# Reshaping a minibinder's interface with a DUF3293 protein

The starting design was an 89-residue helical minibinder, set with its first and third helices against a DUF3293 domain-containing protein from an Opitutae bacterium.

Target sequence: MTLSPSPSRRGAFFFYADALAKTSMNPAYFETVFLVDPKFVGHPPERFAVITAHNPKDQLLDENENRRLLEKLEESLLDSDKSFFPVTGSSPDGTHKEAGFGISCTLREALCIGMGFNQNAIYWIERENLQVIECSSGKAQDLGSWKDRLRT

Starting binder sequence: MSEEERERERRREEFKEIGRRLTRAFFRLLERLERGDESVLEPLREIREFFARVAAESDDPEIAEDARFKLMPADIHHRVLLAEIAARR

Computed backbone of the complex, before any changes:
Amino acid sequence: MTLSPSPSRRGAFFFYADALAKTSMNPAYFETVFLVDPKFVGHPPERFAVITAHNPKDQLLDENENRRLLEKLEESLLDSDKSFFPVTGSSPDGTHKEAGFGISCTLREALCIGMGFNQNAIYWIERENLQVIECSSGKAQDLGSWKDRLRT
Amino acid sequence: MSEEERERERRREEFKEIGRRLTRAFFRLLERLERGDESVLEPLREIREFFARVAAESDDPEIAEDARFKLMPADIHHRVLLAEIAARR
Repeated sequence: MTLSPSPSRRGAFFFYADALAKTSMNPAYFETVFLVDPKFVGHPPERFAVITAHNPKDQLLDENENRRLLEKLEESLLDSDKSFFPVTGSSPDGTHKEAGFGISCTLREALCIGMGFNQNAIYWIERENLQVIECSSGKAQDLGSWKDRLRT
Repeated sequence: MSEEERERERRREEFKEIGRRLTRAFFRLLERLERGDESVLEPLREIREFFARVAAESDDPEIAEDARFKLMPADIHHRVLLAEIAARR
């Protein structure tokens, strides 16, 4: 593990174990770090989502298909006049990456976008507080600070 | 590039422009619906039906796929909003 947990409320171990025990979501969602080009880092929106179109329903697709789906997500954002920037979700060891976008929007918009691209979950950031949210239920798990997960 | 390929690309660009304008209109109408303006239901239905018709009937698979992707997130948003409004009653 190249990263320390960010224990802002309860001990890092207690939050980590508790989060895993309370959800059926893939545990990888709770360990994700975010790769962002430094030119987009300085002034993040107060509220934004991180959403990918890769691997809908957590079913691994090949690179060409995932690129095509991401192009459709980008086109949808442009068509709806949303402000967004590239973000790649990554496992901490870098072996699994899903390109996506940070999107300035409401939470309802974020959930609708994620569901429209058959994503099981999206990430929601509000004033540095990072959550992963299951699209089908709206169930959220706190993951601490966005900055602690950010890699540039 | 053959003349037929140029015609296909021109039609694809035309659809992208139409789709962009209708998608923006759709989301602006959804904002009004969220505030309780039910007069927007008919225009919303018309836009959804347009994308559904293109997705079903276009002889260009790329245009049909584009129409499906424009419809799906917008339709989900619309259905969620209607459910939220119904729950307030």

Binder helix 1 lay along the target's Glu75, Asp79, Ser80 and Asp81. Helix 3 ran from the target's Arg68 and Lys72 across Phe117, Gly116, Met115 and Cys112 to Arg108. Nothing was tested at the bench: all structures and changes in binding are model predictions. In each round, a script made substitutions in the template, meaning the best design so far, and the variant was compared with it.

## Helix 1 beside the target's Asp79 and Ser80

Round 1 changed binder Arg20 to His and Phe27 to Tyr, and the pair came out ahead in the prediction. Arg20 had only rested against the target's Asp79, whereas His20 also hydrogen-bonded to it. Tyr27 kept the old ring's contact with target Ser80 and reached Asp79 too, as did binder Arg24. Histidine and tyrosine both combine a packing surface with a hydrogen-bonding group, which suits a polar patch, but their contributions could not be separated. This variant became the template.

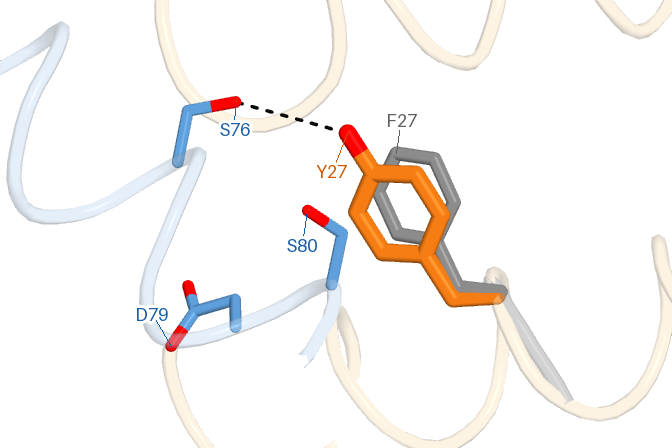
Phe27 to Tyr near target Ser76, Asp79 and Ser80, with the old binder laid onto the new pose, the old side chain gray, the new one orange and target residues blue. In every panel, a dashed line is a polar contact in that particular model; the description keeps to bonds found in a majority of the models.

In round 2, binder Arg24 and Arg28 both became Glu, and predicted affinity decreased sharply. Arg24 had lain against the target's Asp79, formed a salt bridge with Asp81 and hydrogen-bonded to the backbone of Leu78, while Arg28 merely grazed Asp81. The variant could not be placed reliably on the target, probably because the new carboxylates would face an already acidic surface.

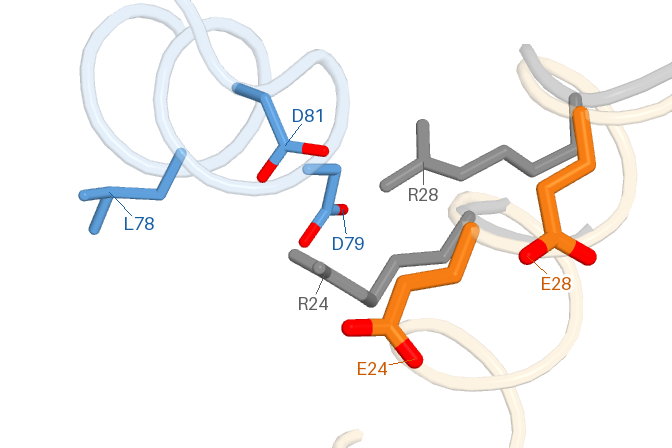
Arg24 to Glu and Arg28 to Glu, laid onto the earlier pose beside target Leu78, Asp79 and Asp81.

## Helix 3 over the target's Gly116 and Phe117

Round 3 took binder Phe69 to Val, a substitution predicted to be tolerated, with no clear gain. The ring had touched the target's Leu69, Lys72 and Phe117, and the smaller valine reached only Lys72. Those aromatic contacts apparently contributed little. The template kept Phe69.

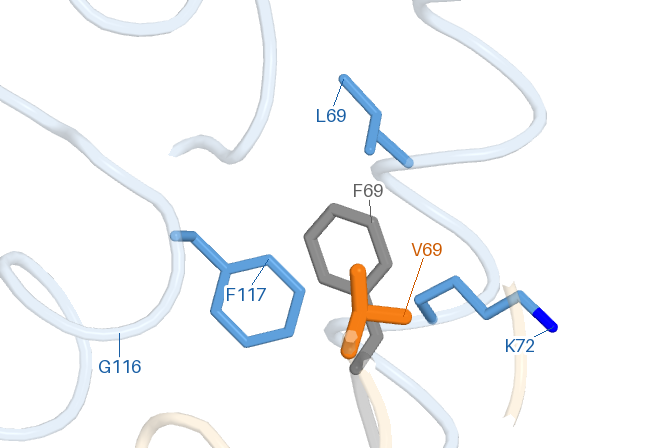
Phe69 to Val, with target Leu69, Lys72, Gly116 and Phe117.

Round 4 changed binder Pro73 to Val, and the variant underperformed in silico. Proline had sat against the target's Ile113 and Phe117, but valine found no lasting partner. Binder Val80 picked up target Cys112, while Arg24, Tyr27 and Phe69 each gave up some contact. Proline often distorts a helix, yet simply removing it evidently did not improve the fit.

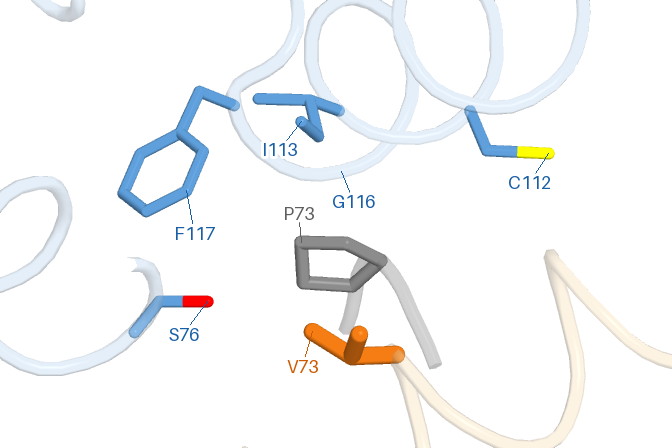
Pro73 to Val, with target Ser76, Cys112, Ile113, Gly116 and Phe117.

With binder Pro73 changed to Gln in round 5, the design was predicted to bind much more tightly. Glutamine left the proline's contacts with Ile113 and Phe117 to lie against the target's Gly116 and hydrogen-bond to its backbone. Glycine has no side chain to shield its backbone, so a polar group can approach closely.

Farther along the helix, binder Val80 met target Cys112, and binder Leu81 and Glu84 settled against Arg108. Arg24 lost its bonds to the target's Leu78 and Asp81, and Tyr27 left Asp79. The benefit may therefore have come from reseating helix 3 as well as from the local bond. Gln73 entered the template.

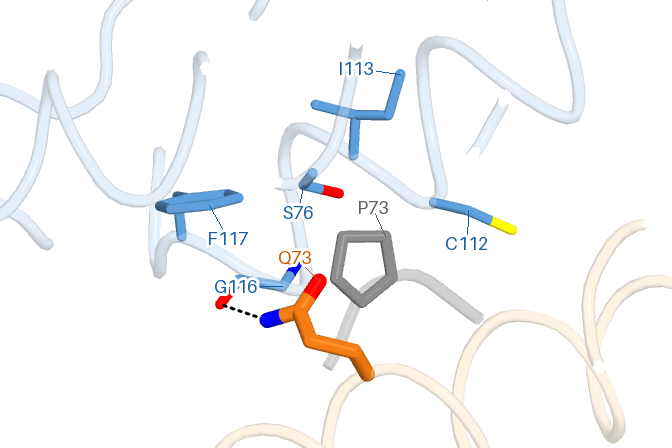
Pro73 to Gln, with target Ser76, Cys112, Ile113, Gly116 and Phe117.

## The charged and polar sides of the interface

Round 6 replaced binder Thr23 with Arg, and predicted affinity increased. Threonine had only touched the target's Asp79. Arginine kept that contact, added a salt bridge to it and lay along Ser76, as a long, positively charged side chain can beside an exposed acid. Elsewhere, binder Lys16 paired with target Glu75, Met72 met Gly116, and Gln73 reached Phe117. Arg23 was carried forward in the template.

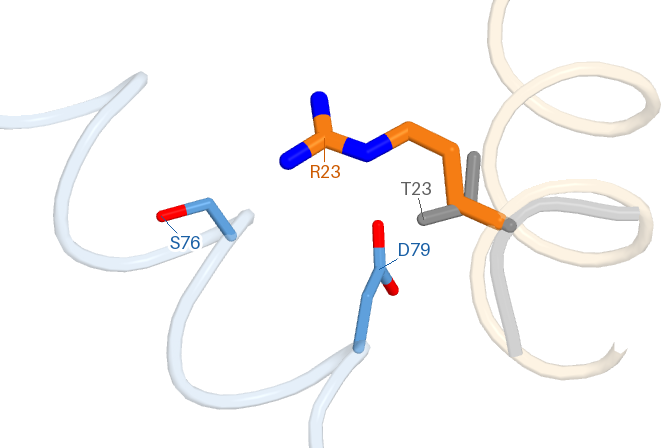
Thr23 to Arg, with target Ser76 and Asp79.

Round 7 combined binder Tyr27 to His with Phe69 to Lys, and came out far behind in the prediction. Tyr27 had covered the target's Ser80, and Phe69 had touched Lys72 and Phe117. The variant had no dependable bound arrangement. Histidine offers a smaller ring, and lysine would bring a positive charge near target Lys72, so either substitution or both could have been responsible.

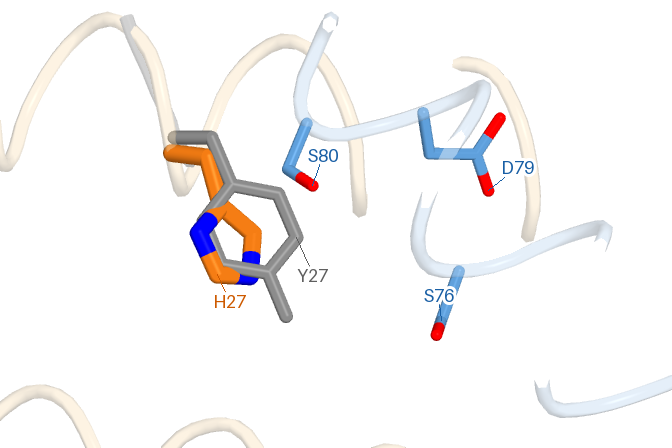
Tyr27 to His, laid onto the earlier pose beside target Ser76, Asp79 and Ser80.

Changing binder Asp66 to Trp in round 8 was predicted to be severely damaging. The aspartate had formed a salt bridge with the target's Lys72, and without it the model found no convincing complex. Tryptophan both removes the complementary charge and adds a bulky ring, and this round could not tell which mattered more.

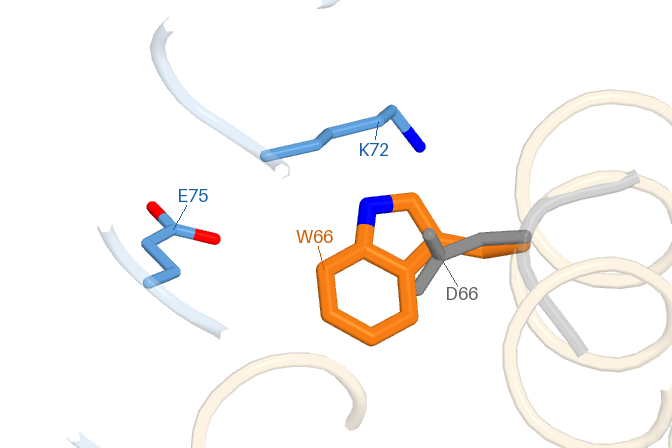
Asp66 to Trp, laid onto the earlier pose beside target Lys72 and Glu75.

Round 9 switched binder Glu34 to Arg and left predicted affinity essentially unchanged. A salt bridge with the target's Arg108 gave way to like charges lying close together, which would normally be unfavorable. The contacts do not explain this indifference, although a flexible, solvent-exposed pair might contribute little either way. Glu34 stayed.

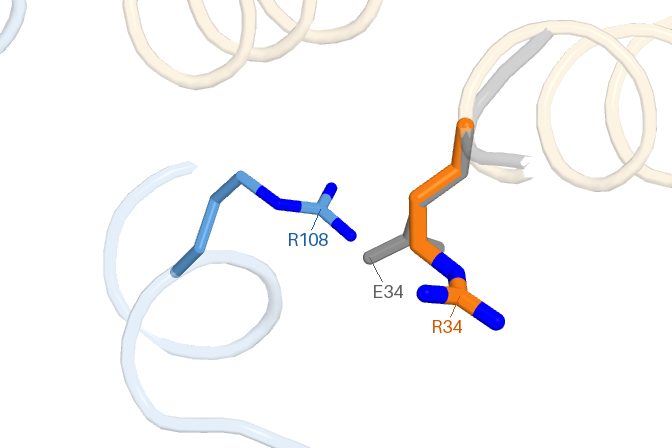
Glu34 to Arg beside target Arg108, with the old binder laid onto the new pose.

In round 10, binder Tyr27 became Glu, and the variant was predicted to bind far more weakly. Tyrosine had rested on the target's Ser80, but with glutamate the binder's placement became uncertain. The substitution removed a broad ring and would put a negative charge near target Asp79 and Asp81. As in round 2, repulsion from this patch was a plausible cause.

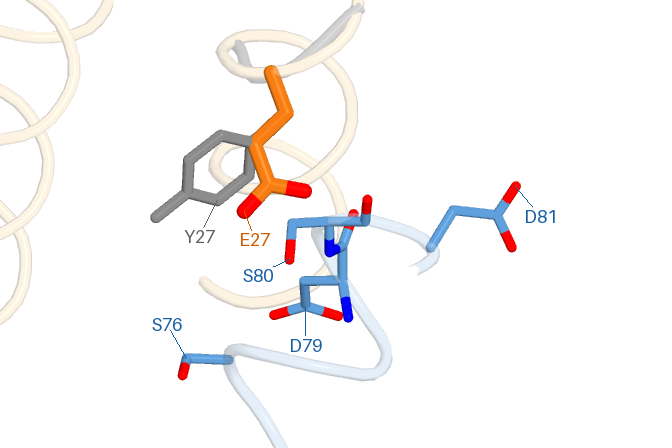
Tyr27 to Glu, laid onto the earlier pose beside target Ser76, Asp79, Ser80 and Asp81.

Round 11 paired binder Arg24 to Gln with Gln73 to Ala, and the result underperformed the template in silico. Gln24 still touched the target's Asp79 but could not keep the salt bridge that Arg24 now made there. Ala73 lost the hydrogen bond to Gly116 and the packing against Gly116 and Phe117. Around target Glu75, binder Lys16 and His20 let go, Lys70 formed a salt bridge, and the like-charged Asp66 drew close. With both helices affected, the decline could not be assigned to either substitution alone.

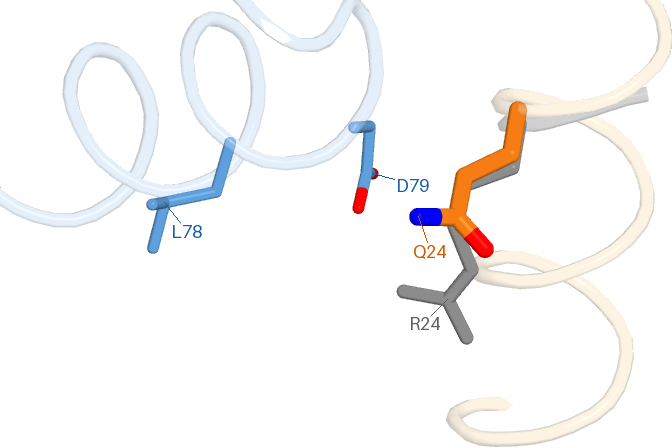
Arg24 to Gln, with target Leu78 and Asp79.

## Packing along the two helices

Round 12 changed binder Val80 to Ile, and the variant came out level in the prediction. Isoleucine preserved the contacts with the target's Arg108 and Cys112 and extended to Met115. There was apparently room for the extra carbon, but the added contact brought no clear benefit, so Val80 remained.

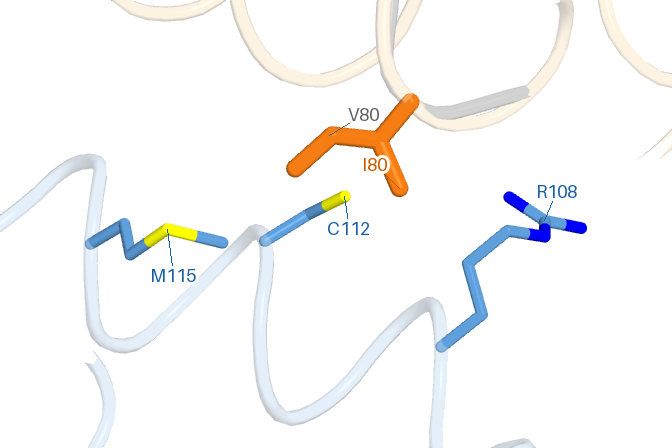
Val80 to Ile beside target Arg108, Cys112 and Met115, with the old binder laid onto the new pose.

Binder Glu84 to Asp, in round 13, was predicted to be neutral. The shorter acid still lay against the target's Arg108 and formed the same salt bridge, perhaps because a flexible arginine can adjust to either length. The template retained Glu84.

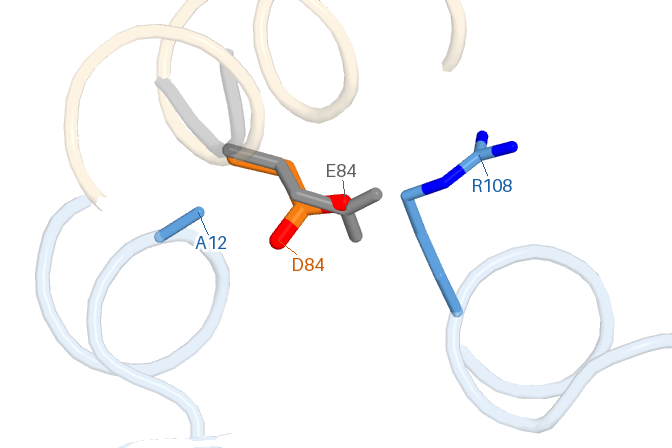
Glu84 to Asp beside target Ala12 and Arg108, with the old binder laid onto the new pose.

Round 14 changed both binder Met72 and Gln73 to Thr, and the variant performed about as well as the template in silico. Thr72 lost methionine's contact with the target's Gly116. Thr73 stayed against Gly116 and Phe117, though without the backbone hydrogen bond. Elsewhere, binder Tyr27 regained target Asp79 and His77 met Glu109, while Glu84 no longer packed against Arg108.

The hydrogen bond was thus dispensable, at least in this combination. Gln and Thr at position 73 both stayed in touch with Gly116, whereas Val and Ala did not, which suggests that a polar side chain helps to seat this part of the helix. Neither threonine was kept.

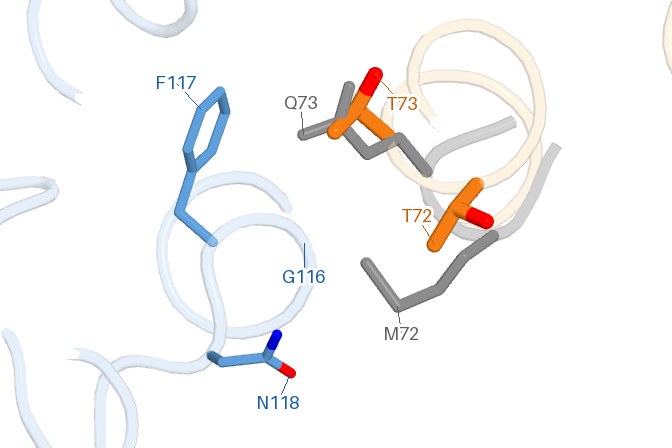
Gln73 to Thr and Met72 to Thr, with target Gly116, Phe117 and Asn118.

Round 15 tried binder Phe69 to Val on the current template, and predicted affinity again held steady. This time valine kept neither the target's Lys72 nor Phe117 as a consistent partner. Tolerance in both backgrounds suggested that the ring was not an anchor, though the template kept it.

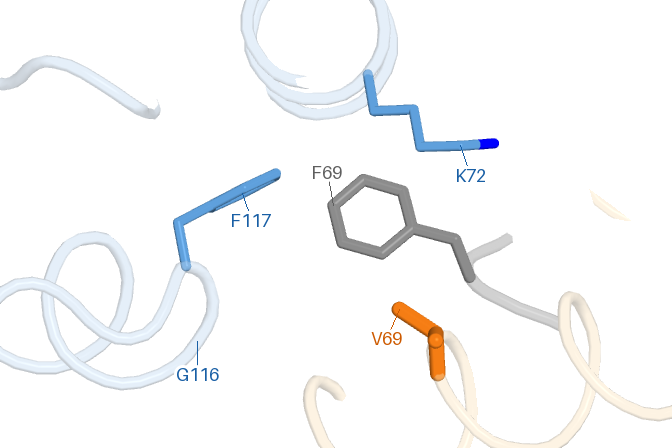
Phe69 to Val, with target Lys72, Gly116 and Phe117.

Round 16 substituted binder Tyr27 with Leu, and the variant was predicted to bind more weakly. Leucine still touched the target's Ser80, and new salt bridges linked binder Arg28 to target Asp81 and binder Glu65 to target Arg68. These contacts do not account for the decline. One possibility is that a flat aromatic ring covers this surface better than a branched aliphatic group.

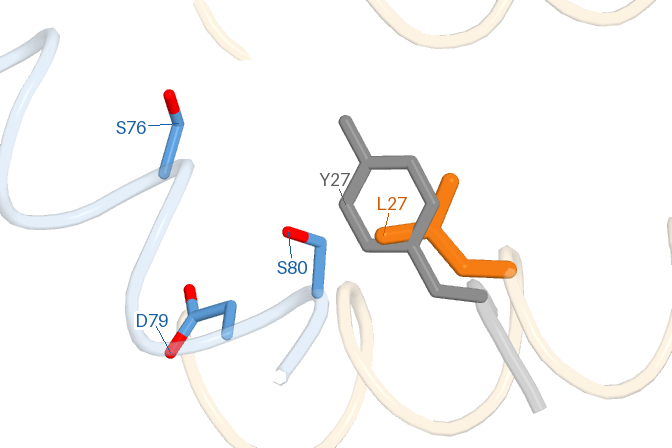
Tyr27 to Leu, with target Ser76, Asp79 and Ser80.

## The interface as a whole

The best design was the template established in round 6, carrying Arg20 to His, Thr23 to Arg, Phe27 to Tyr and Pro73 to Gln. It was predicted to bind much more tightly than the starting design, with a confidently modelled interface.

Final binder sequence: MSEEERERERRREEFKEIGHRLRRAFYRLLERLERGDESVLEPLREIREFFARVAAESDDPEIAEDARFKLMQADIHHRVLLAEIAARR

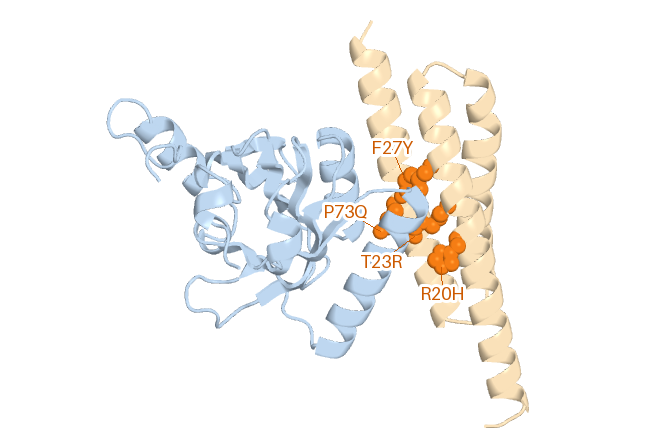
The whole final complex, with the target pale blue, the binder pale orange and the side chains that differ from the start as orange spheres.

On helix 1, the predictions favored positive charge and hydrogen-bonding groups around the target's Asp79, supplied by binder His20, Arg23 and Arg24, with Lys16 facing Glu75. Position 27 did best with a large aromatic ring over target Ser80. Acidic residues facing this patch were the clearest thing to avoid, whether at position 27 or at 24 and 28 together.

On helix 3, the predictions favored a polar residue at position 73 against the target's Gly116 and Phe117: glutamine, or threonine when accompanied by Thr72, in preference to proline or valine. They also favored keeping Asp66 opposite target Lys72 over placing a bulky aromatic there. Binder Ile76, His77 and Leu81 completed the packing against the target's Cys112, Met115 and Arg108, but were never varied. Positions 34, 69, 80 and 84 each accepted a substitution with little predicted effect, leaving the surfaces around target Asp79, Ser80, Lys72 and Gly116 as the places where side-chain choice appeared to matter most.